# A minibinder against a polyketide cyclase/dehydrase

The target is a polyketide cyclase/dehydrase from the fungal group Pleosporomycetidae. The binding site spans several strands, a hydrophobic loop and a neighbouring helical surface, with lysines among its many nonpolar residues.

Target sequence: MSIVTTIDIASPPSQVRDKFLDFASLSKWHTSFFLSITPHGTLGPGQKLLVHFATGGQKMNPVIQQNTPTAFAWTGSIPFLFTGTHYFLFEESTAVPGGCRLTHSEEFSGALGWLMGGNAVAKQVGFAEKTRKGFEVFNADLKVACEKGD

Starting binder, 94 residues: GVFPFDDEELDALFRFIGMMIRRSPAFYKLFGEEFAKLVDEHEKAHKENDPEKIAAARRKLAEALEVFDEEELEKKYPKELAEAEADAREVIAQ

Backbone model:
């Protein structure tokens, strides 16, 4: 199952990426999905992050999968249950000249359905829609932050 | 990245893990005694229908899961990981 959102931002891809990776400032412009993102060490592939979510105050320690000029991604799992890779792609926008097309997505696999009991299909759809909404709010907050020039 | 779960999703996850800890020695070994005690607290709070105790137990379990290191477990307990996976598949198939 995958969740994919996109948004066009009137700021070059490298500037959007730099804004996103300035995690020390994240709480200044966004608090509804991520409370904080804190590197354990460097931002290289194989290094860990501490991701603190707004929902339930949950924290996770995913492993950075990619960090390139156009992509940042991390992977986390609950053993035997599921694995997810969270992606941020920073590409040139075709809709906004000189701007960025942000793709914010998650690919995951695992037994979410059997964890949800007899309503597995409906609960997976609800989970996906809730997650999409959270991604879209984050994307909009990043757009505002980038376009204000913070 | 593992998604943030809402309260109902976390309760379902912890109920499943608790069931597996009781049915599978491998699950018990991998999660450990301290996690099993937290599961027992969560179940007791649910039986008492005490919202504040349920929320507190859920938070403790979520914090304990946060430090769970799958790579370390693969290195240290590869046989137990294989057994736990097989046990989980058997339960799911029923």
């Amino acid at each position: 199952m995958s969740i994919v959102t996109t948004i066009d931002i009137a700021s070059p891809p490298s500037q959007v990426r730099d804004k996103f990776l300035d995690f020390a400032s994240l709480s200044k412009w966004h608090t509804s999905f991520f409370l904080s993102i804190t590197p354990h060490g460097t931002l290289g592939p194989g290094q860990k992050l501490l991701v603190h979510f707004a929902t339930g105050g949950q924290k996770m320690n995913p492993v950075i999968q990619q960090n390139t000029p156009t992509a940042f991604a991390w992977t986390g799992s609950i053993p035997f249950l599921f694995t997810g890779t969270h992606y941020f792609l920073f590409e040139e926008s075709t809709a906004v000249p000189g701007g960025c097309r942000l793709t914010h997505s998650e690919e995951f696999s695992g037994a979410l359905g059997w964890l949800m009991g007899g309503n597995a299909v409906a609960k997976q759809v609800g989970f996906a829609e809730k997650t999409r909404k959270g991604f879209e709010v984050f994307n909009a907050d990043l757009k505002v932050a980038c376009e204000k020039g913070d | 990245g593992v998604f943030p779960f809402d309260d109902e999703e976390l309760d379902a996850l912890f109920r499943f893990i608790g069931m597996m800890i009781r049915r599978s020695p491998a699950f018990y070994k991998l999660f450990g005694e301290e996690f099993a005690k937290l599961v027992d607290e969560h179940e007791k709070a649910h039986k008492e229908n005490d919202p504040e105790k349920i929320a507190a137990a859920r938070r403790k379990l979520a914090e304990a899961l946060e430090v769970f290191d799958e790579e370390e477990l693969e290195k240290k307990y590869p046989k137990e990981l294989a057994e736990a996976e097989a046990d989980a598949r058997e339960v799911i198939a029923q």

The binder's N-terminal loop lies against the target's strands, and its helix 1 faces target W114, L115 and F127. Binder helices 2, 4, 5 and 6 gather around target I78, P79 and F80.

All structures and effects on binding described here come from computation, not measurement. Each mutant is built on, and compared with, the best design so far, called the reference.

## Helix 6 and the surface from target F80 to W114

The first mutant, L65Y/I92W, leaves predicted affinity about the same. In helix 4, Y65 keeps the contact with target I78 and adds P79. In helix 6, W92 reaches target L81 and A111 as well as W114. Binder I17 loses target L81, however, and the larger side chains bring no net benefit. The starting design remains the reference.

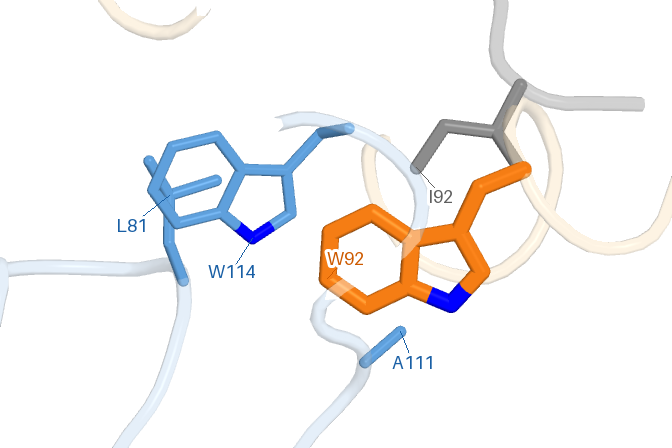
The I92W swap, with the old side chain gray, the new one orange, and target L81, A111 and W114 blue. These views use one predicted model apiece and draw its polar contacts as dashes; the text counts only contacts that most of the models share.

L81S, in binder helix 6, is expected to enhance affinity greatly. Serine touches target F80 as leucine did, but the surroundings shift: binder F68 now meets F80, L65 moves from target I78 to P79, and L13 gains target W114. A smaller side chain may let the binder settle better around the target loop. This mutant becomes the reference.

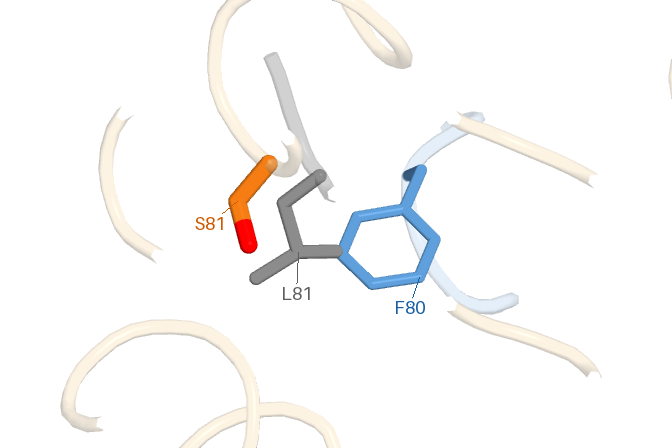
Binder swap L81S beside target F80.

With F16I/F31V, the modelled interface deteriorates sharply. In the reference, F16 in helix 1 rests against target L81 and W114, and F31 in helix 2 against F80. Neither replacement keeps a steady contact. The shorter, β-branched side chains probably cannot reach these surfaces, though the cost cannot be divided between them.

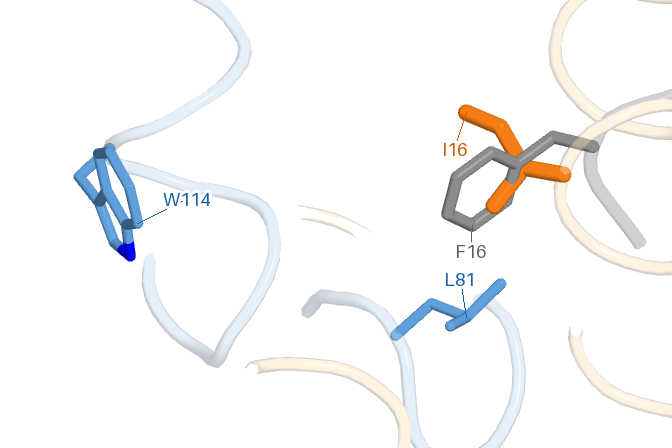
F16I with target L81 and W114.

## The N-terminal loop and helix 1

F3S/A84M makes the modelled interaction much weaker. Binder F3 lies against target E106, F108 and F127, whereas serine hydrogen-bonds to E106 and touches F127 and T131, but not F108. In helix 6, M84 keeps alanine's contact with target F80, while binder F31, F68 and E85 lose theirs. Either the missing ring or crowding around F80 could be responsible.

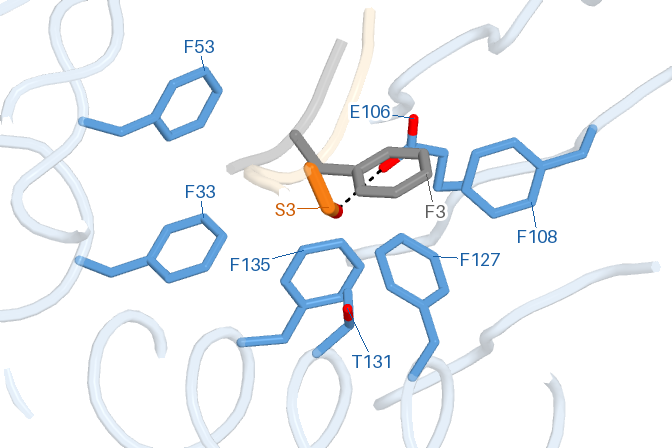
F3S among target residues including E106, F108, F127 and T131.

F5Y/L13M is expected to reduce affinity. Y5 retains target I78 and F127 but gives up F82, W114 and a backbone hydrogen bond to Q58. M13, in helix 1, keeps target I78 and also loses W114. Both swaps look conservative, yet together they thin the hydrophobic packing, which may explain the decline.

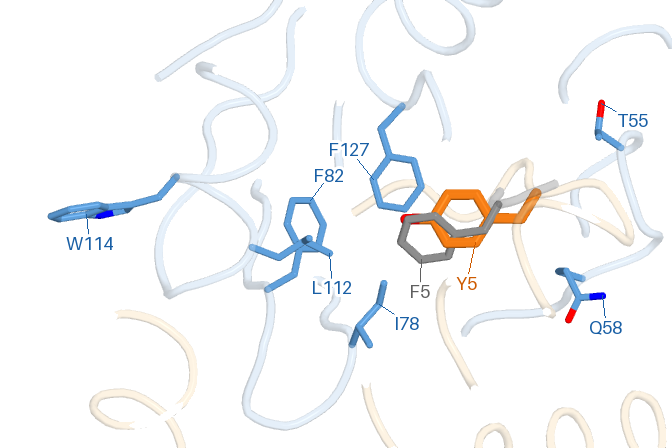
F5Y near target Q58, I78, F82, W114 and F127.

The modelled interaction also gets weaker with E9L/L13A, both in helix 1. L9 touches target L115 and M116 but cannot replace the glutamate's salt bridge to K130, and binder D6 loses its own bridge to that lysine. A13 still reaches target I78 but falls short of W114. Charge pairing and packing thus suffer together.

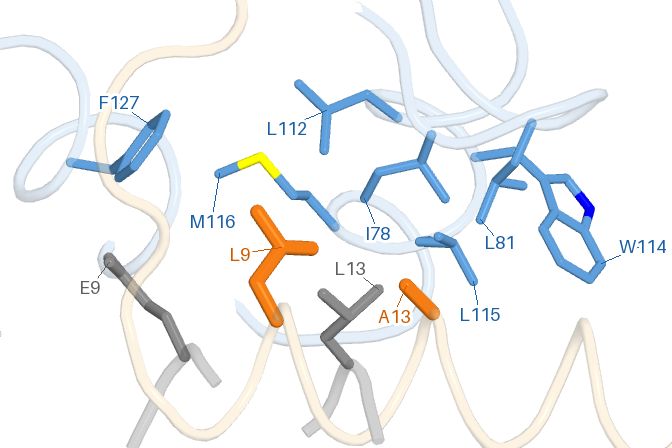
E9L and L13A with target I78, W114, L115, M116 and F127.

## Around the target's P79–F80 loop

F31Y/I92W improves the modelled interface. F31 lay against target F80, whereas Y31 rests on P79 and hydrogen-bonds to its backbone. Tyrosine suits such a spot because its hydroxyl can satisfy a backbone carbonyl while its ring covers a proline. W92 adds target G110 to the existing A111 contact. The hydrogen bond is a plausible source of the gain, although neither swap is isolated. Both pass into the new reference.

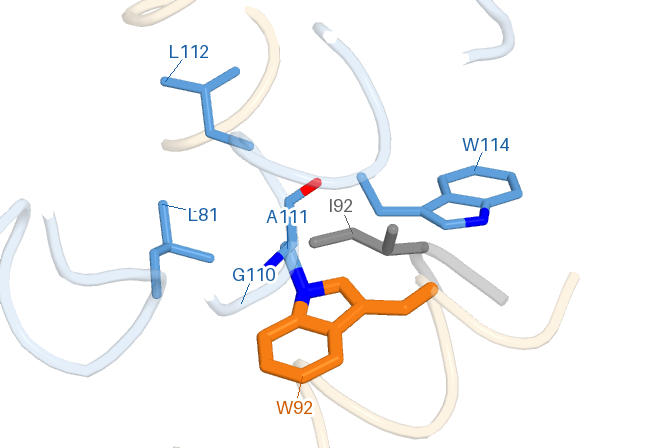
I92W near target G110, A111 and W114, with the old binder laid onto the new pose.

For L10Y/A88Q, the modelled interaction gets far weaker. In the reference, L10 in helix 1 contacts target Q58, and A88 in helix 6 only grazes F80, L81 and A111. The mutant cannot be placed reliably on the target, so its contacts offer no explanation. One or both positions may lack room for a larger side chain.

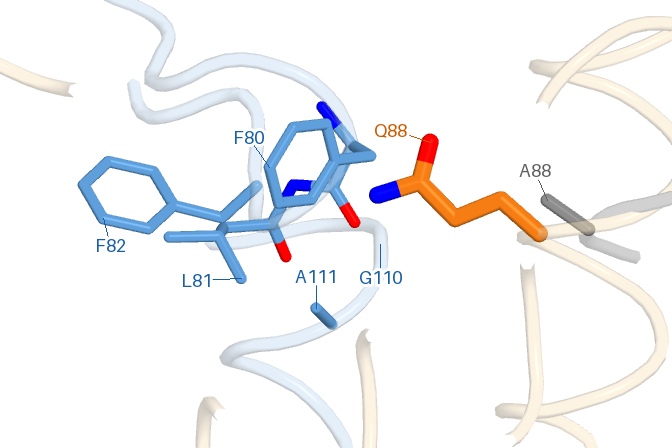
A88Q with target F80, L81, F82, G110 and A111.

L30V/E70P is expected to reduce affinity substantially. V30, in helix 2, preserves leucine's contact with target F80. In helix 5, E70 lay along target P79 and F80 and hydrogen-bonded to S77 and the F80 backbone. Proline merely touches S77, and its side chain can form neither bond, making it the likelier cause.

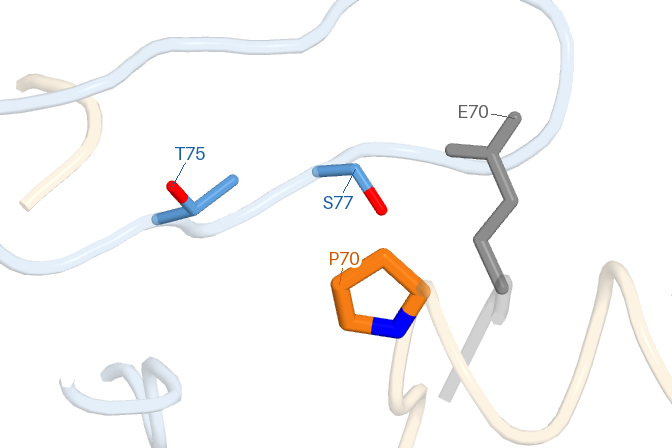
E70P beside target T75 and S77, with the old binder superimposed on the new pose.

## The N-terminus and the polar contacts

With G1F/E9T, the modelled interface deteriorates. G1 has no steady partner in the reference, and F1 finds target M60 and I78. Meanwhile T9 touches target M116 in place of the salt bridge to K130. As with E9L, the decline accompanies a lost charge pair, though the second swap may contribute.

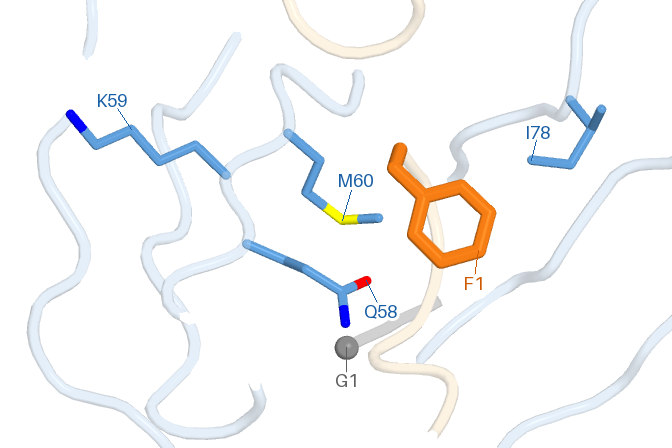
G1F near target M60 and I78, with the old binder overlaid on the new pose.

G1A alone makes no appreciable difference to predicted affinity. The added methyl group touches target M60, but this small contact at the chain's end seems to be worth little. The reference keeps glycine.

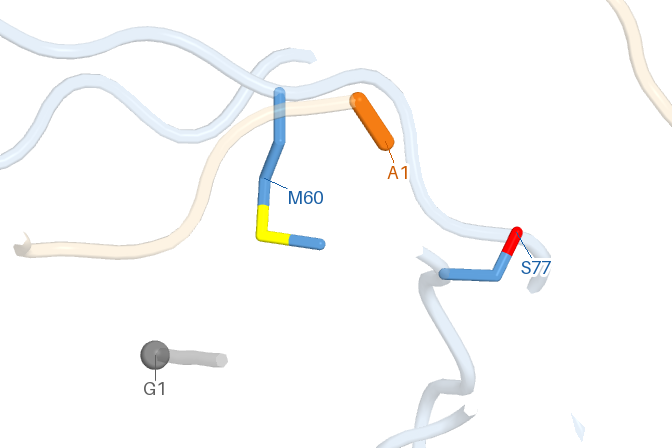
G1A with target M60 and S77, the old binder laid onto the new pose.

E9D/E70L weakens the modelled interaction severely. D9 keeps the negative charge but is one methylene shorter, and no longer bridges to target K130. L70 still lies against target P79 and F80, without either of glutamate's hydrogen bonds. Preserving only the charge at one position and the packing at the other is apparently not enough.

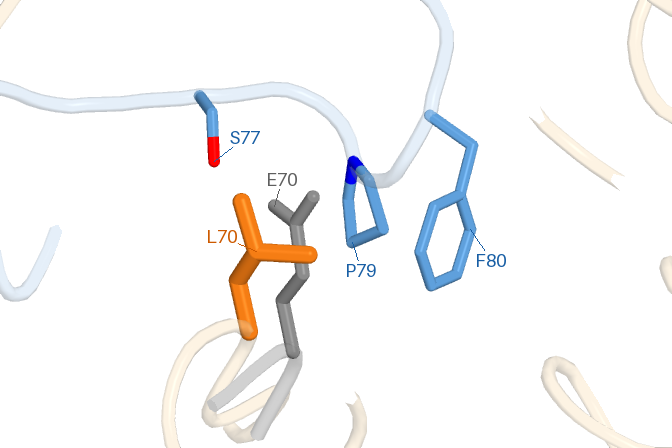
E70L with target S77, P79 and F80.

The single swap E70F is expected to reduce affinity greatly. The ring touches target P79, but the hydrogen bonds to S77 and F80 vanish, and binder F68 also loses F80. Here the effect belongs to position 70 alone. Proline, leucine and phenylalanine all lack a side-chain acceptor, which suggests that glutamate's hydrogen bonds anchor the target loop.

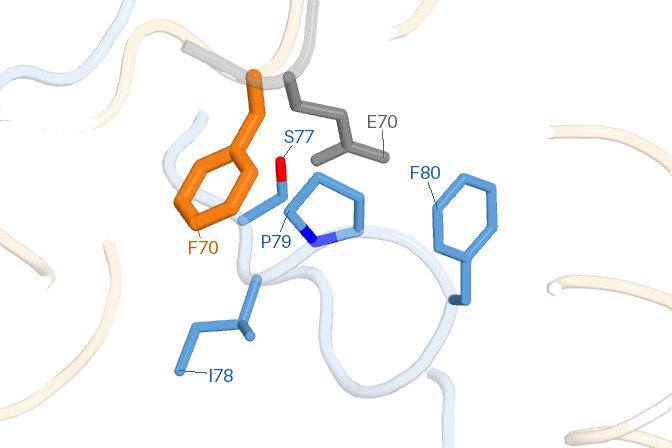
E70F beside target S77, I78, P79 and F80.

## Packing against the target's aromatic residues

The modelled interface deteriorates markedly with E8Q/F27W. In helix 1, neutral Q8 gives up a salt bridge to target K123. In helix 2, W27 meets target F80 and L81 just as phenylalanine did, but binder L65 loses target P79 and binder F68 loses F80. The missing charge, the bulkier ring or both may be at fault.

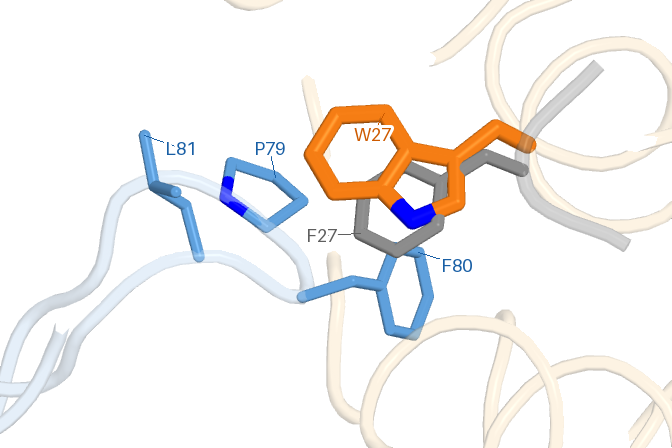
F27W with target P79, F80 and L81.

P4G/Y31F gives a weaker modelled interaction. Binder P4 sits against target F33 and F53, whereas glycine hardly reaches the target and probably loosens the N-terminal loop. F31 returns to target F80 and forfeits the hydrogen bond to P79. This fits a useful role for the tyrosine hydroxyl without proving it.

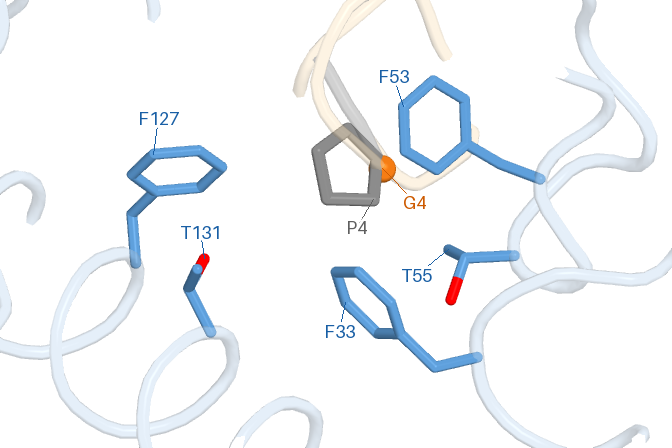
P4G near target F33, F53 and T55.

F68L/W92I is expected to enhance affinity. L68, in the loop before helix 5, keeps target P79 and releases F80. The restored I92 contacts target A111 and W114 instead of G110 and A111. These contacts do not clearly explain the gain, but they show that the contact between binder F68 and target F80, lost in several weaker mutants, is dispensable here. Both swaps enter the reference.

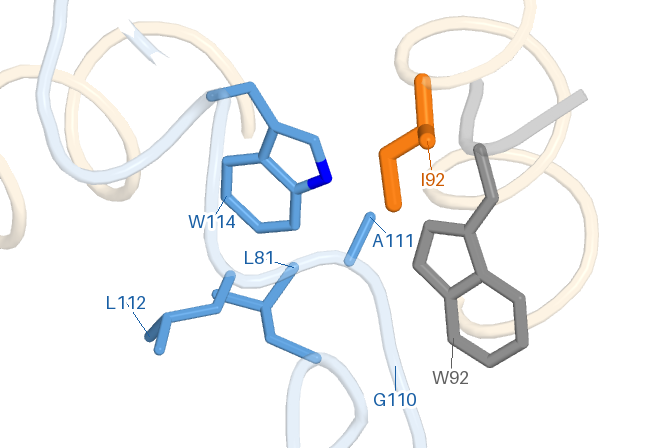
W92I among target L81, G110, A111, L112 and W114.

With F5M, the modelled interaction is essentially unchanged. Methionine keeps the backbone hydrogen bond to target Q58 and lies against L115 instead of L112 and F127. A flexible hydrophobic side chain can apparently stand in for the ring. The reference retains F5.

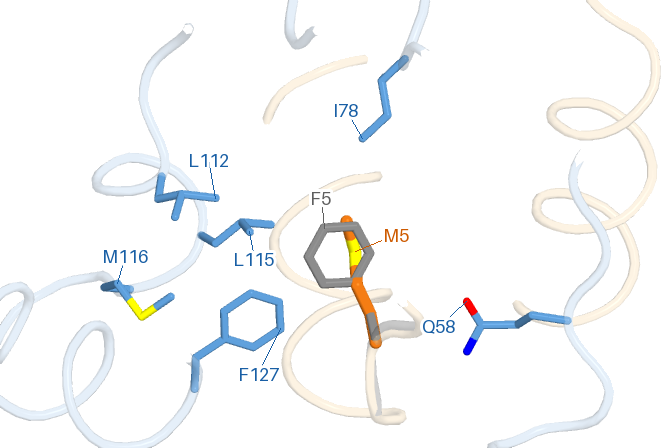
F5M with target Q58, L112, L115 and F127.

F16M likewise leaves predicted affinity about level. M16 loses target L81 but holds W114 and L115, where the earlier isoleucine had no steady contact. Reach and shape therefore seem to matter more than aromaticity. The swap is not carried forward.

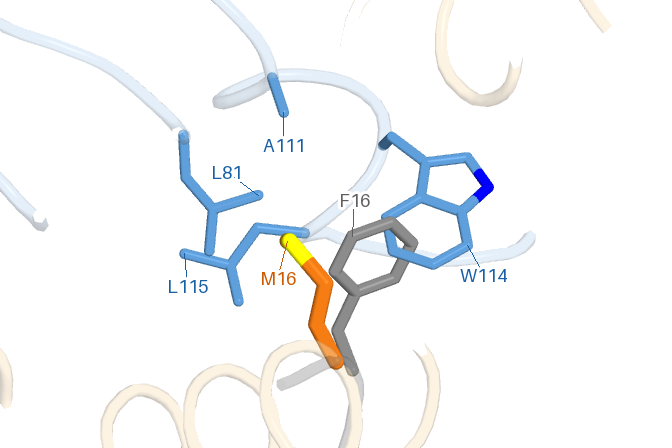
F16M beside target L81, A111, W114 and L115.

## The interface as a whole

The best design is the last reference, which differs from the start by F31Y/F68L/L81S and is expected to bind far more strongly.

Final sequence: GVFPFDDEELDALFRFIGMMIRRSPAFYKLYGEEFAKLVDEHEKAHKENDPEKIAAARRKLAEALEVLDEEELEKKYPKESAEAEADAREVIAQ

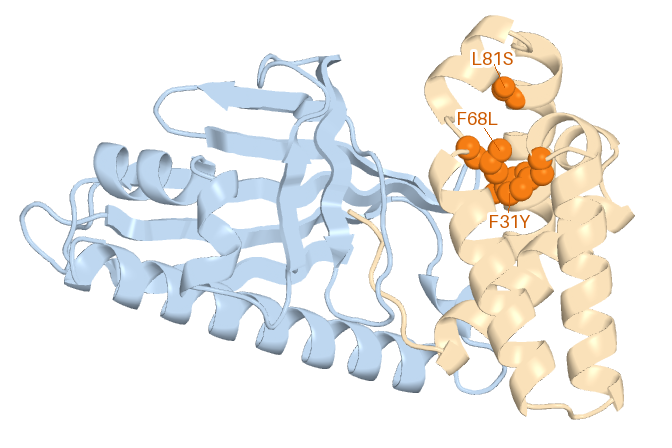
The final complex, with the target pale blue, the binder pale orange and the side chains that differ from the start as orange spheres.

The predictions favor a binder that surrounds the target's P79–F80 loop without crowding it. The clearest evidence, from single swaps, supports a small serine at binder position 81 and a hydrogen-bonding glutamate at 70. Paired swaps suggest tyrosine at 31 and leucine at 68.

Elsewhere, the predictions favor hydrophobic side chains long enough to reach the target's helical surface: phenylalanine or methionine at binder positions 5 and 16, and probably leucine at 13. On the weaker evidence of double mutants, they also favor keeping binder F3 and P4, along with the glutamates at 8 and 9 that pair with target K123 and K130. Extra bulk at binder positions 1 and 92 brings no consistent benefit.

The main thing to avoid is trading the hydrogen bonds of binder E70 for nonpolar contact. Removing the salt bridges, shortening the hydrophobic side chains of helix 1, and enlarging binder residues 27, 84 or 88 near target F80 all accompany weaker predicted binding as well.